# Design review: a nanobody against a spider thyroglobulin type-1 domain

The starting design is a 116-residue nanobody modelled against a thyroglobulin type-1 domain-containing protein from Araneidae, possibly just one domain of it.

Target: MERRERTDSKCQKDRAQALQDKKNGNKGGFVPRCKKNGDYRRAQCNLSKGVCFCLDPKTGEKTTEDQKGGAQCKSS

Starting design: EVQLVESGGGLVQPGRSLTLSCAASGFTIRNNYMGWYRQAPGKQRELVAAIDDDDIYYADSVKGRFTISRDNAKNSIYLQMNSLRPEDTALYYCAALAEDPSNLYWGQGTQVTVSS

The two are predicted to dock like this:
């Protein structure tokens, strides 16, 4: 019985799942980007929609609507 | 320090071509979102083309005329613009989603003017 490793952040787990979904044919899926420390990058882009938006780096919750002109994210 | 430096803009006649370049420093572009945006006077900035890993996006208004490319050895992206129209007149920006700080970075822009 293998012990569960707790090395991945929420962002890293979400990204791994999104990449797997894309490999399995989910072409419209959002693939989050993470910082080195495992937090979400504040600015994110969905290439299939041609939009960007902002997230809370700790929770991954969206803080802006989709923006076609690039995300303008306020630092906290 | 992350920097993006655009070049290649200018004044050209309709139907001609231009190539824009964006040289990045302070990070490697290899695995990062890179995009070309443009802003015409009185209009909102819009995404023209982007590359992220193996995926490429083009706005409908430029499909078939513009091509984005990446050269990882030169840490640069390019925008080949063919069959230019007056409606393509704008300030063109290079953008990158770099890891640190965690935001979109923007270059200063390069002006493209398409006029008779």
């Amino acid at each position: 019985m293998e012990r569960r490793e707790r090395t991945d952040s929420k962002c890293q787990k979400d990204r791994a799942q999104a990449l797997q979904d894309k490999k399995n044919g989910n072409k419209g899926g959002f693939v989050p980007r993470c910082k080195k420390n495992g937090d979400y990058r504040r600015a994110q882009c969905n290439l299939s929609k041609g939009v960007c938006f902002c997230l809370d780096p700790k929770t991954g919750e969206k803080t802006t609507e989709d923006q076609k002109g690039g995300a303008q994210c306020k630092s906290s | 320090e992350v920097q993006l430096v655009e070049s290649g803009g200018g004044l050209v006649q309709p139907g001609r071509s231009l190539t824009l370049s964006c040289a990045a420093s302070g990070f490697t572009i290899r695995n990062n979102y890179m995009g070309w945006y443009r802003q015409a006077p009185g209009k909102q900035r819009e995404l023209v083309a982007a590359i992220d890993d193996d995926d490429i996006y083009y706005a409908d208004s430029v499909k078939g005329r513009f091509t984005i490319s990446r050269d990882n050895a030169k840490n640069s992206i390019y925008l080949q613009m063919n069959s230019l129209r007056p409606e393509d007149t704008a300030l063109y920006y290079c953008a990158a989603l770099a890891e640190d700080p965690s935001n979109l970075y923007w270059g200063q822009g390069t002006q493209v003017t398409v006029s008779s």

All structures and binding effects here come from a computer model, not from measurement. Numbering is sequential along each chain, with no antibody scheme.

The binder's Tyr33 in CDR1 and Tyr57 in CDR2 both lie against target Leu47. Acidic CDR2 residues form salt bridges with target Arg15, Lys22 and Arg33. CDR3 reaches target Lys35, Arg41 and Cys73, among others, while the framework covers target Gly69 and Gly70. Each mutant is built on and compared with the current lead, initially this design.

## 1. Tyrosine 57 to glutamine

The binder's Tyr57 rests against target Leu47 and Gly50. With glutamine there, computed binding drops sharply. The model cannot place the mutant reliably, which suggests that this patch needs the broad ring more than a flexible amide.

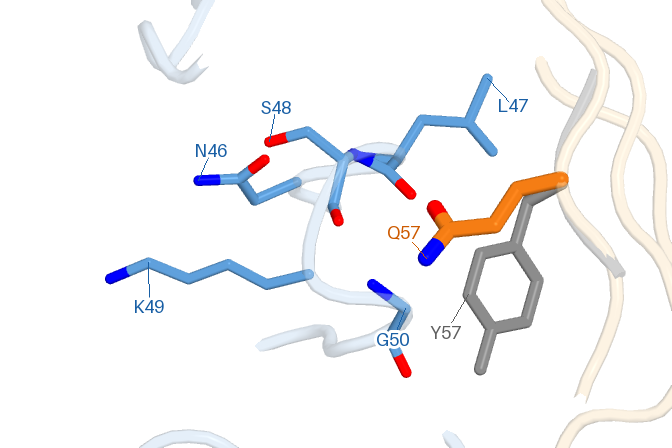
Tyrosine 57 to glutamine, overlaid on the earlier pose near target Leu47 and Gly50, with the old side chain gray, the new orange and target residues blue. In every panel, a dashed line is a polar contact in that particular model; some don't hold up in repeat predictions, and the text doesn't count them.

## 2. Leucine 97 to tryptophan

In CDR3, Leu97 touches target Ala43 and hydrogen-bonds through its backbone to target Arg41. The mutant scores below the current lead. Tryptophan meets target Gly70 instead, and the binder shifts, gaining contacts through Tyr33 but losing hydrogen bonds to target Arg33 and Gly69. The ring is probably too large for leucine's place.

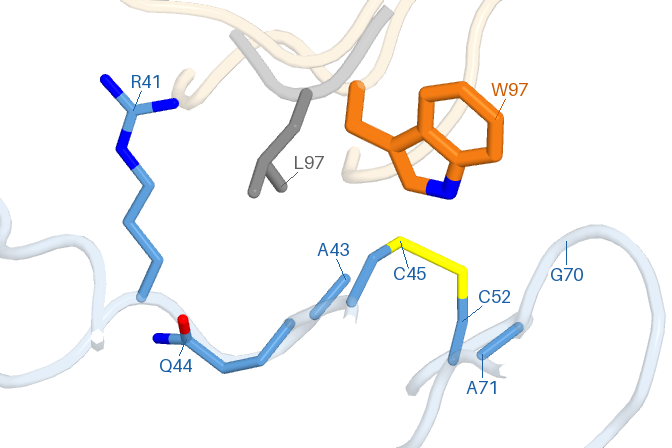
Leucine 97 to tryptophan, with target Arg41, Ala43 and Gly70.

## 3. Tyrosine 33 to methionine

The binder's Tyr33 sits against target Cys45 and Leu47. Computed binding is essentially unchanged, and the swap is not kept. Methionine touches the same pair, so nonpolar bulk may matter more here than the hydroxyl.

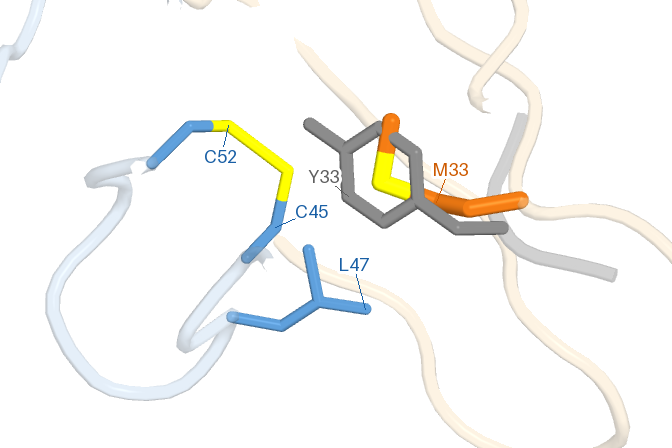
Tyrosine 33 to methionine, with target Cys45, Leu47 and Cys52.

## 4. Aspartate 52 to serine

Asp52 in CDR2 forms a salt bridge with target Arg33. The predicted effect is neutral, so aspartate stays. Serine hydrogen-bonds to that arginine and touches target Leu47, perhaps making up for the missing charge.

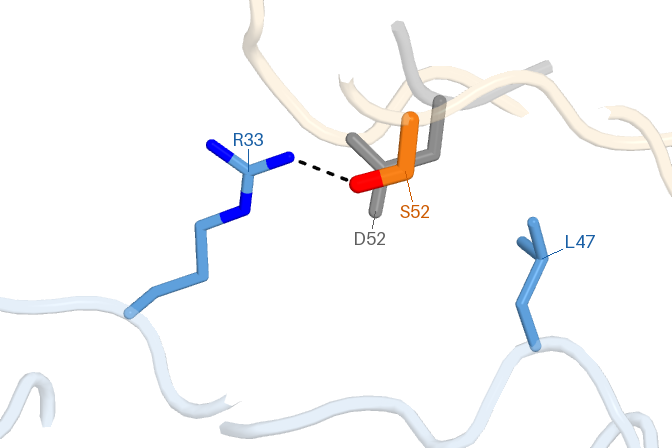
Aspartate 52 to serine, with target Arg33 and Leu47.

## 5. Alanine 98 to glutamate

Ala98 in CDR3 only grazes target Arg41. This swap is expected to hurt. Despite the nearby arginine, glutamate finds no lasting partner, and framework contacts with target Lys68, Gly69 and Gly70 are lost. Placing opposite charges near each other is apparently not enough.

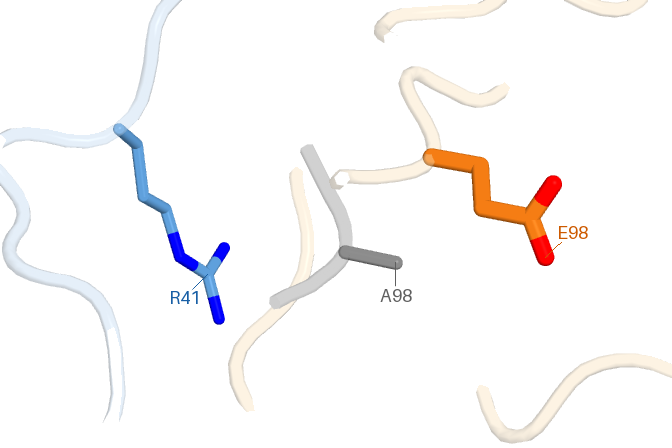
Alanine 98 to glutamate, with target Arg41.

## 6. Tyrosine 33 to aspartate

Aspartate replaces the binder ring that covers target Cys45 and Leu47. By the model, the mutant is far less likely to bind, and no dependable pose emerges. Since methionine is tolerated, the likely problem is a short, charged group against a nonpolar surface.

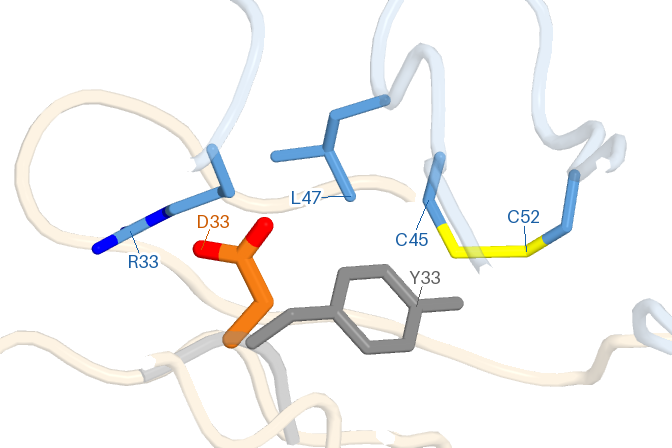
Tyrosine 33 to aspartate, overlaid on the earlier pose near target Cys45 and Leu47.

## 7. Aspartate 55 to tryptophan, isoleucine 56 to tryptophan, serine 102 to tyrosine

In CDR2, Asp55 pairs with target Lys22 and Ile56 brushes target Leu47. Ser102 in CDR3 touches target Arg41 and hydrogen-bonds to the backbone of target Arg42. Together the swaps lower computed binding.

The binder docks differently, with Tyr102 on target Arg33 and Ala43 through Cys45, and neither tryptophan steadily engaged. Lost polar contacts or added bulk could be responsible.

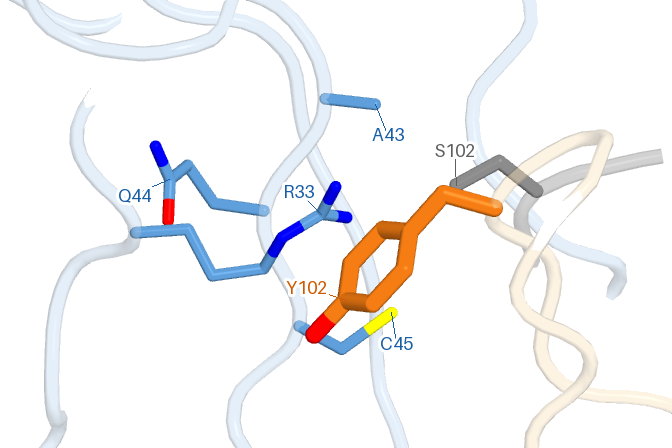
Serine 102 to tyrosine, with the old binder overlaid on the new pose near target Arg33, Ala43, Gln44 and Cys45.

## 8. Aspartate 52 to glutamate

This swap lengthens the binder's acidic partner for target Arg33 by one carbon. Computed binding goes up, and the mutant becomes the current lead.

Glu52 keeps the salt bridge and also touches target Leu47. The binder's Ala98 gains a backbone hydrogen bond to target Arg41, while its Asn31, Asn32 and Asp53 each lose a polar contact. Glutamate plausibly helps by combining the charge of aspartate with the packing seen for serine.

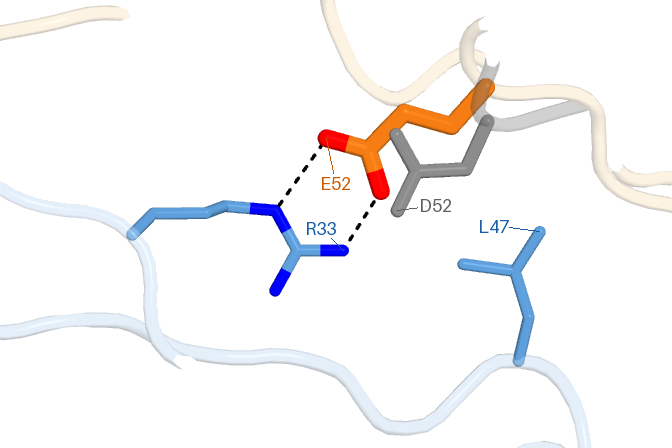
Aspartate 52 to glutamate, with target Arg33 and Leu47.

## 9. Tyrosine 33 to aspartate, leucine 97 to glutamine, serine 102 to tryptophan

In the current lead, Tyr33 covers target Cys45 and Leu47, Leu97 lies against target Arg33, Ala43 and Cys45, and Ser102 engages target Arg41 through Ala43. The predicted effect is strongly negative. No trustworthy pose remains to inspect. Asp33 is damaging alone and could account for this, leaving the other swaps unjudged.

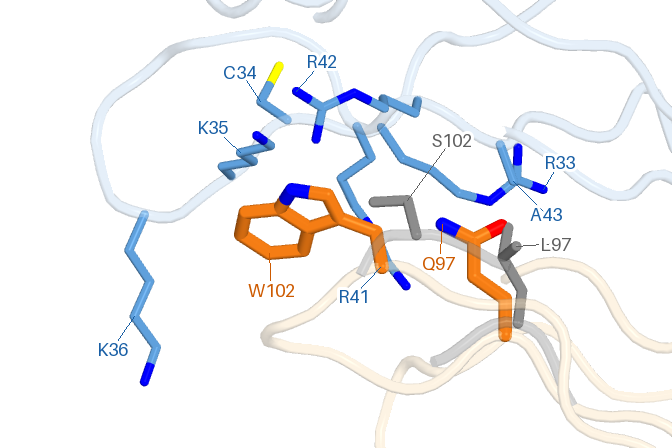
Serine 102 to tryptophan and leucine 97 to glutamine, overlaid on the earlier pose near target Arg33, Lys35, Arg41 and Ala43.

## 10. Asparagine 32 to glycine, tyrosine 33 to phenylalanine, alanine 50 to valine

The binder's Asn32 now scarcely reaches target Arg41. Its Tyr33 and Ala50 both touch target Leu47, with Tyr33 also on target Cys45. The mutant scores far below the current lead and cannot be placed with confidence. Glycine may loosen CDR1, or valine may crowd the target leucine, but no swap is isolated.

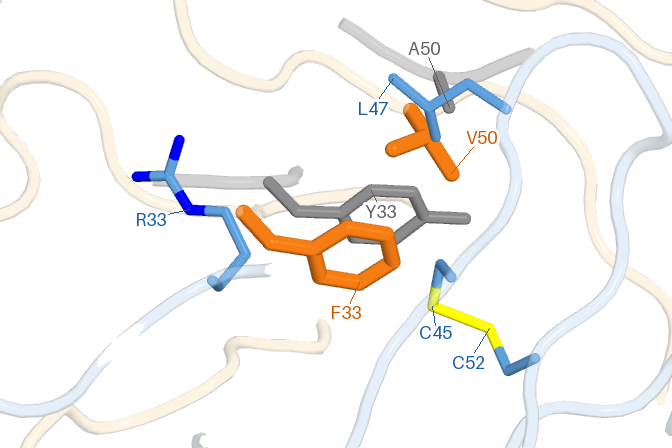
Tyrosine 33 to phenylalanine and alanine 50 to valine, with target Cys45 and Leu47.

## 11. Leucine 104 to tryptophan

Leu104 in CDR3 leans on target Gly70. Computed binding goes down with tryptophan. The ring adds contacts with target Cys45, Cys52 and Ala71, but the binder's Asn103 loses its hold on target Cys73, and Leu97 leaves target Arg33. The larger side chain seems to cost its neighbours more than it gains.

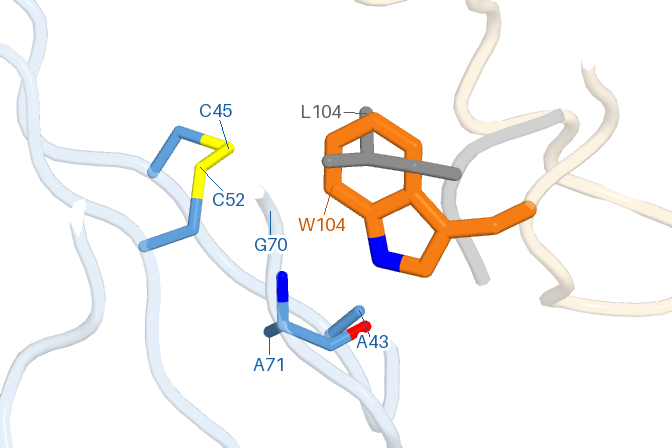
Leucine 104 to tryptophan, with target Cys45, Cys52, Gly70 and Ala71.

## 12. Asparagine 32 to phenylalanine

Asn32 in CDR1 makes only glancing contact with target Arg41. The swap leaves the design less likely to bind, by the model. Phenylalanine settles against the arginine, but the backbone hydrogen bond from binder Ala98 to that residue disappears, as does some packing by binder Leu97 and Trp106. These losses may outweigh the new contacts.

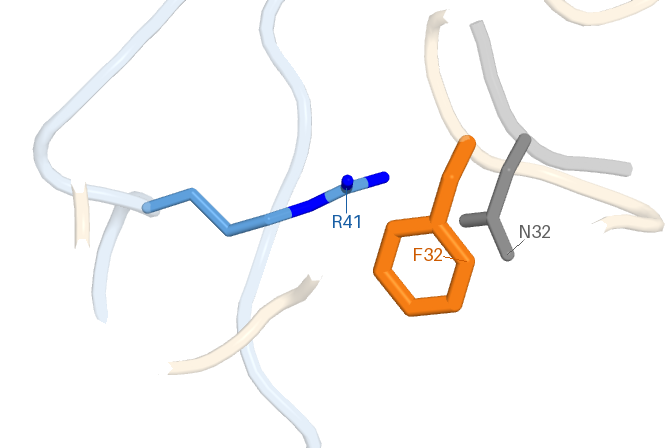
Asparagine 32 to phenylalanine, with target Arg41.

## 13. Isoleucine 29 to valine, aspartate 54 to glycine, serine 102 to aspartate

The binder's Ile29 and Asp54 have no consistent target contact, while Ser102 lies along target Arg41 through Ala43. The combination is expected to help, and all three swaps enter the current lead.

Asp102 adds a salt bridge to target Lys35 and keeps the hydrogen bond to the backbone of target Arg42. It is the likeliest contributor, since Val29 and Gly54 remain unengaged, though they could act through loop shape.

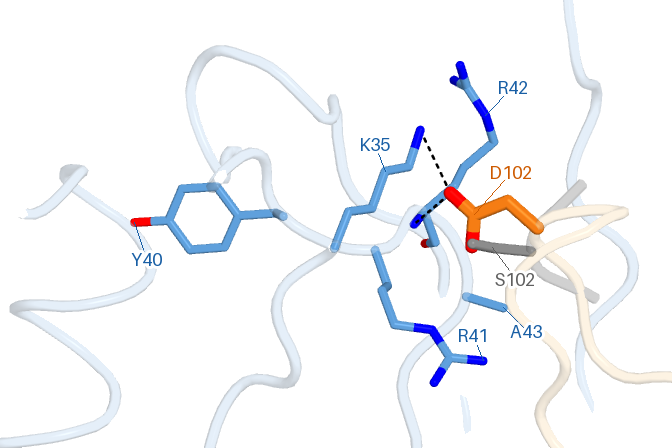
Serine 102 to aspartate, with target Lys35, Arg41 and Arg42.

## 14. Alanine 50 to serine, aspartate 102 to methionine, asparagine 103 to tryptophan

The binder's Ala50 skims target Leu47, Asp102 pairs with target Lys35, and Asn103 touches target Gln72 and hydrogen-bonds to the backbone of target Cys73. Computed binding falls steeply.

In a different pose, Met102 meets target Ala43 through Cys45, Trp103 meets target Gly69 and Gly70, and Ser50 has no stable contact. Removing two polar anchors from CDR3 is a plausible cause.

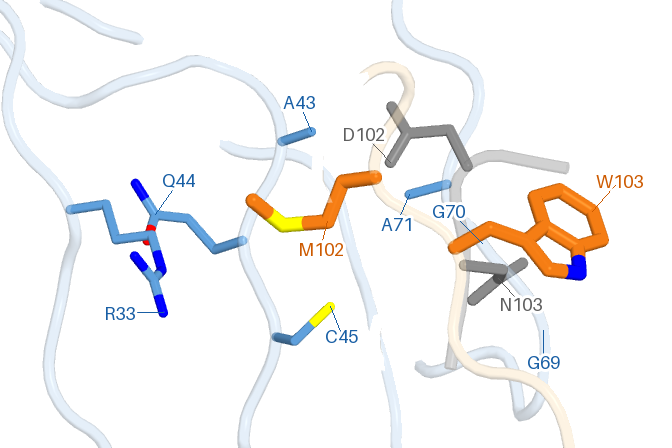
Aspartate 102 to methionine and asparagine 103 to tryptophan, with the old binder overlaid on the new pose near target Ala43, Cys45, Gly69 and Gly70.

## 15. Leucine 104 to valine

This swap shortens the binder side chain resting on target Gly70. The predicted effect is negative. Valine touches target Ala71 instead. With tryptophan also disfavoured, the site appears to suit leucine's size and shape.

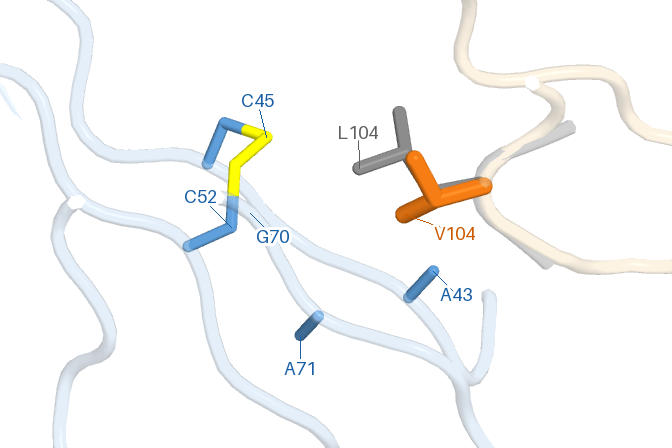
Leucine 104 to valine, with target Gly70 and Ala71.

## 16. Alanine 98 to leucine

The binder's Ala98 hydrogen-bonds through its backbone to target Arg41. The mutant scores above the current lead and replaces it. Leucine keeps that bond and adds no others, so the contacts do not explain the gain.

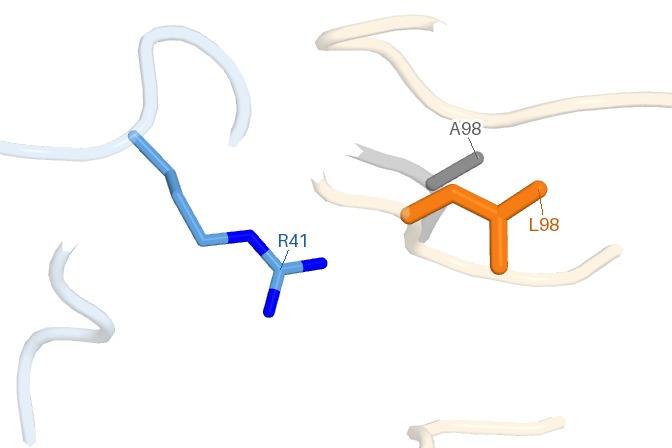
Alanine 98 to leucine, with target Arg41.

## The final design and what the target favours

Mutant 16 is the best overall, with computed binding far above the start. It carries Val29, Glu52, Gly54, Leu98 and Asp102.

Final design: EVQLVESGGGLVQPGRSLTLSCAASGFTVRNNYMGWYRQAPGKQRELVAAIEDGDIYYADSVKGRFTISRDNAKNSIYLQMNSLRPEDTALYYCAALLEDPDNLYWGQGTQVTVSS

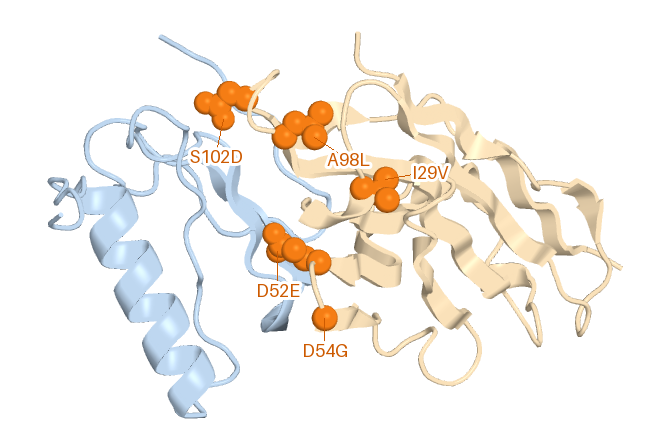
The final complex, with the target pale blue, the binder pale orange and side chains that differ from the start as orange spheres.

The predictions favour nonpolar cover for target Cys45, Leu47 and Gly50, supplied by binder Tyr57 and by tyrosine or methionine at 33. They favour leucine at binder positions 97, 98 and 104, with the framework left against target Gly69 and Gly70.

Around this core, the preferred binder places acids where they reach a basic partner: Glu52 for target Arg33, Asp55 for target Lys22 and Asp102 for target Lys35. Its Asn103 holds the target backbone at Cys73. Support for positions 55, 102 and 103 comes only from contacts and combined swaps.

In the binder, the predictions argue against aspartate at 33, glutamine at 57, glutamate at 98 and valine at 104. They also disfavour large aromatics at 32, 97 and 104, which make new contacts while displacing existing ones.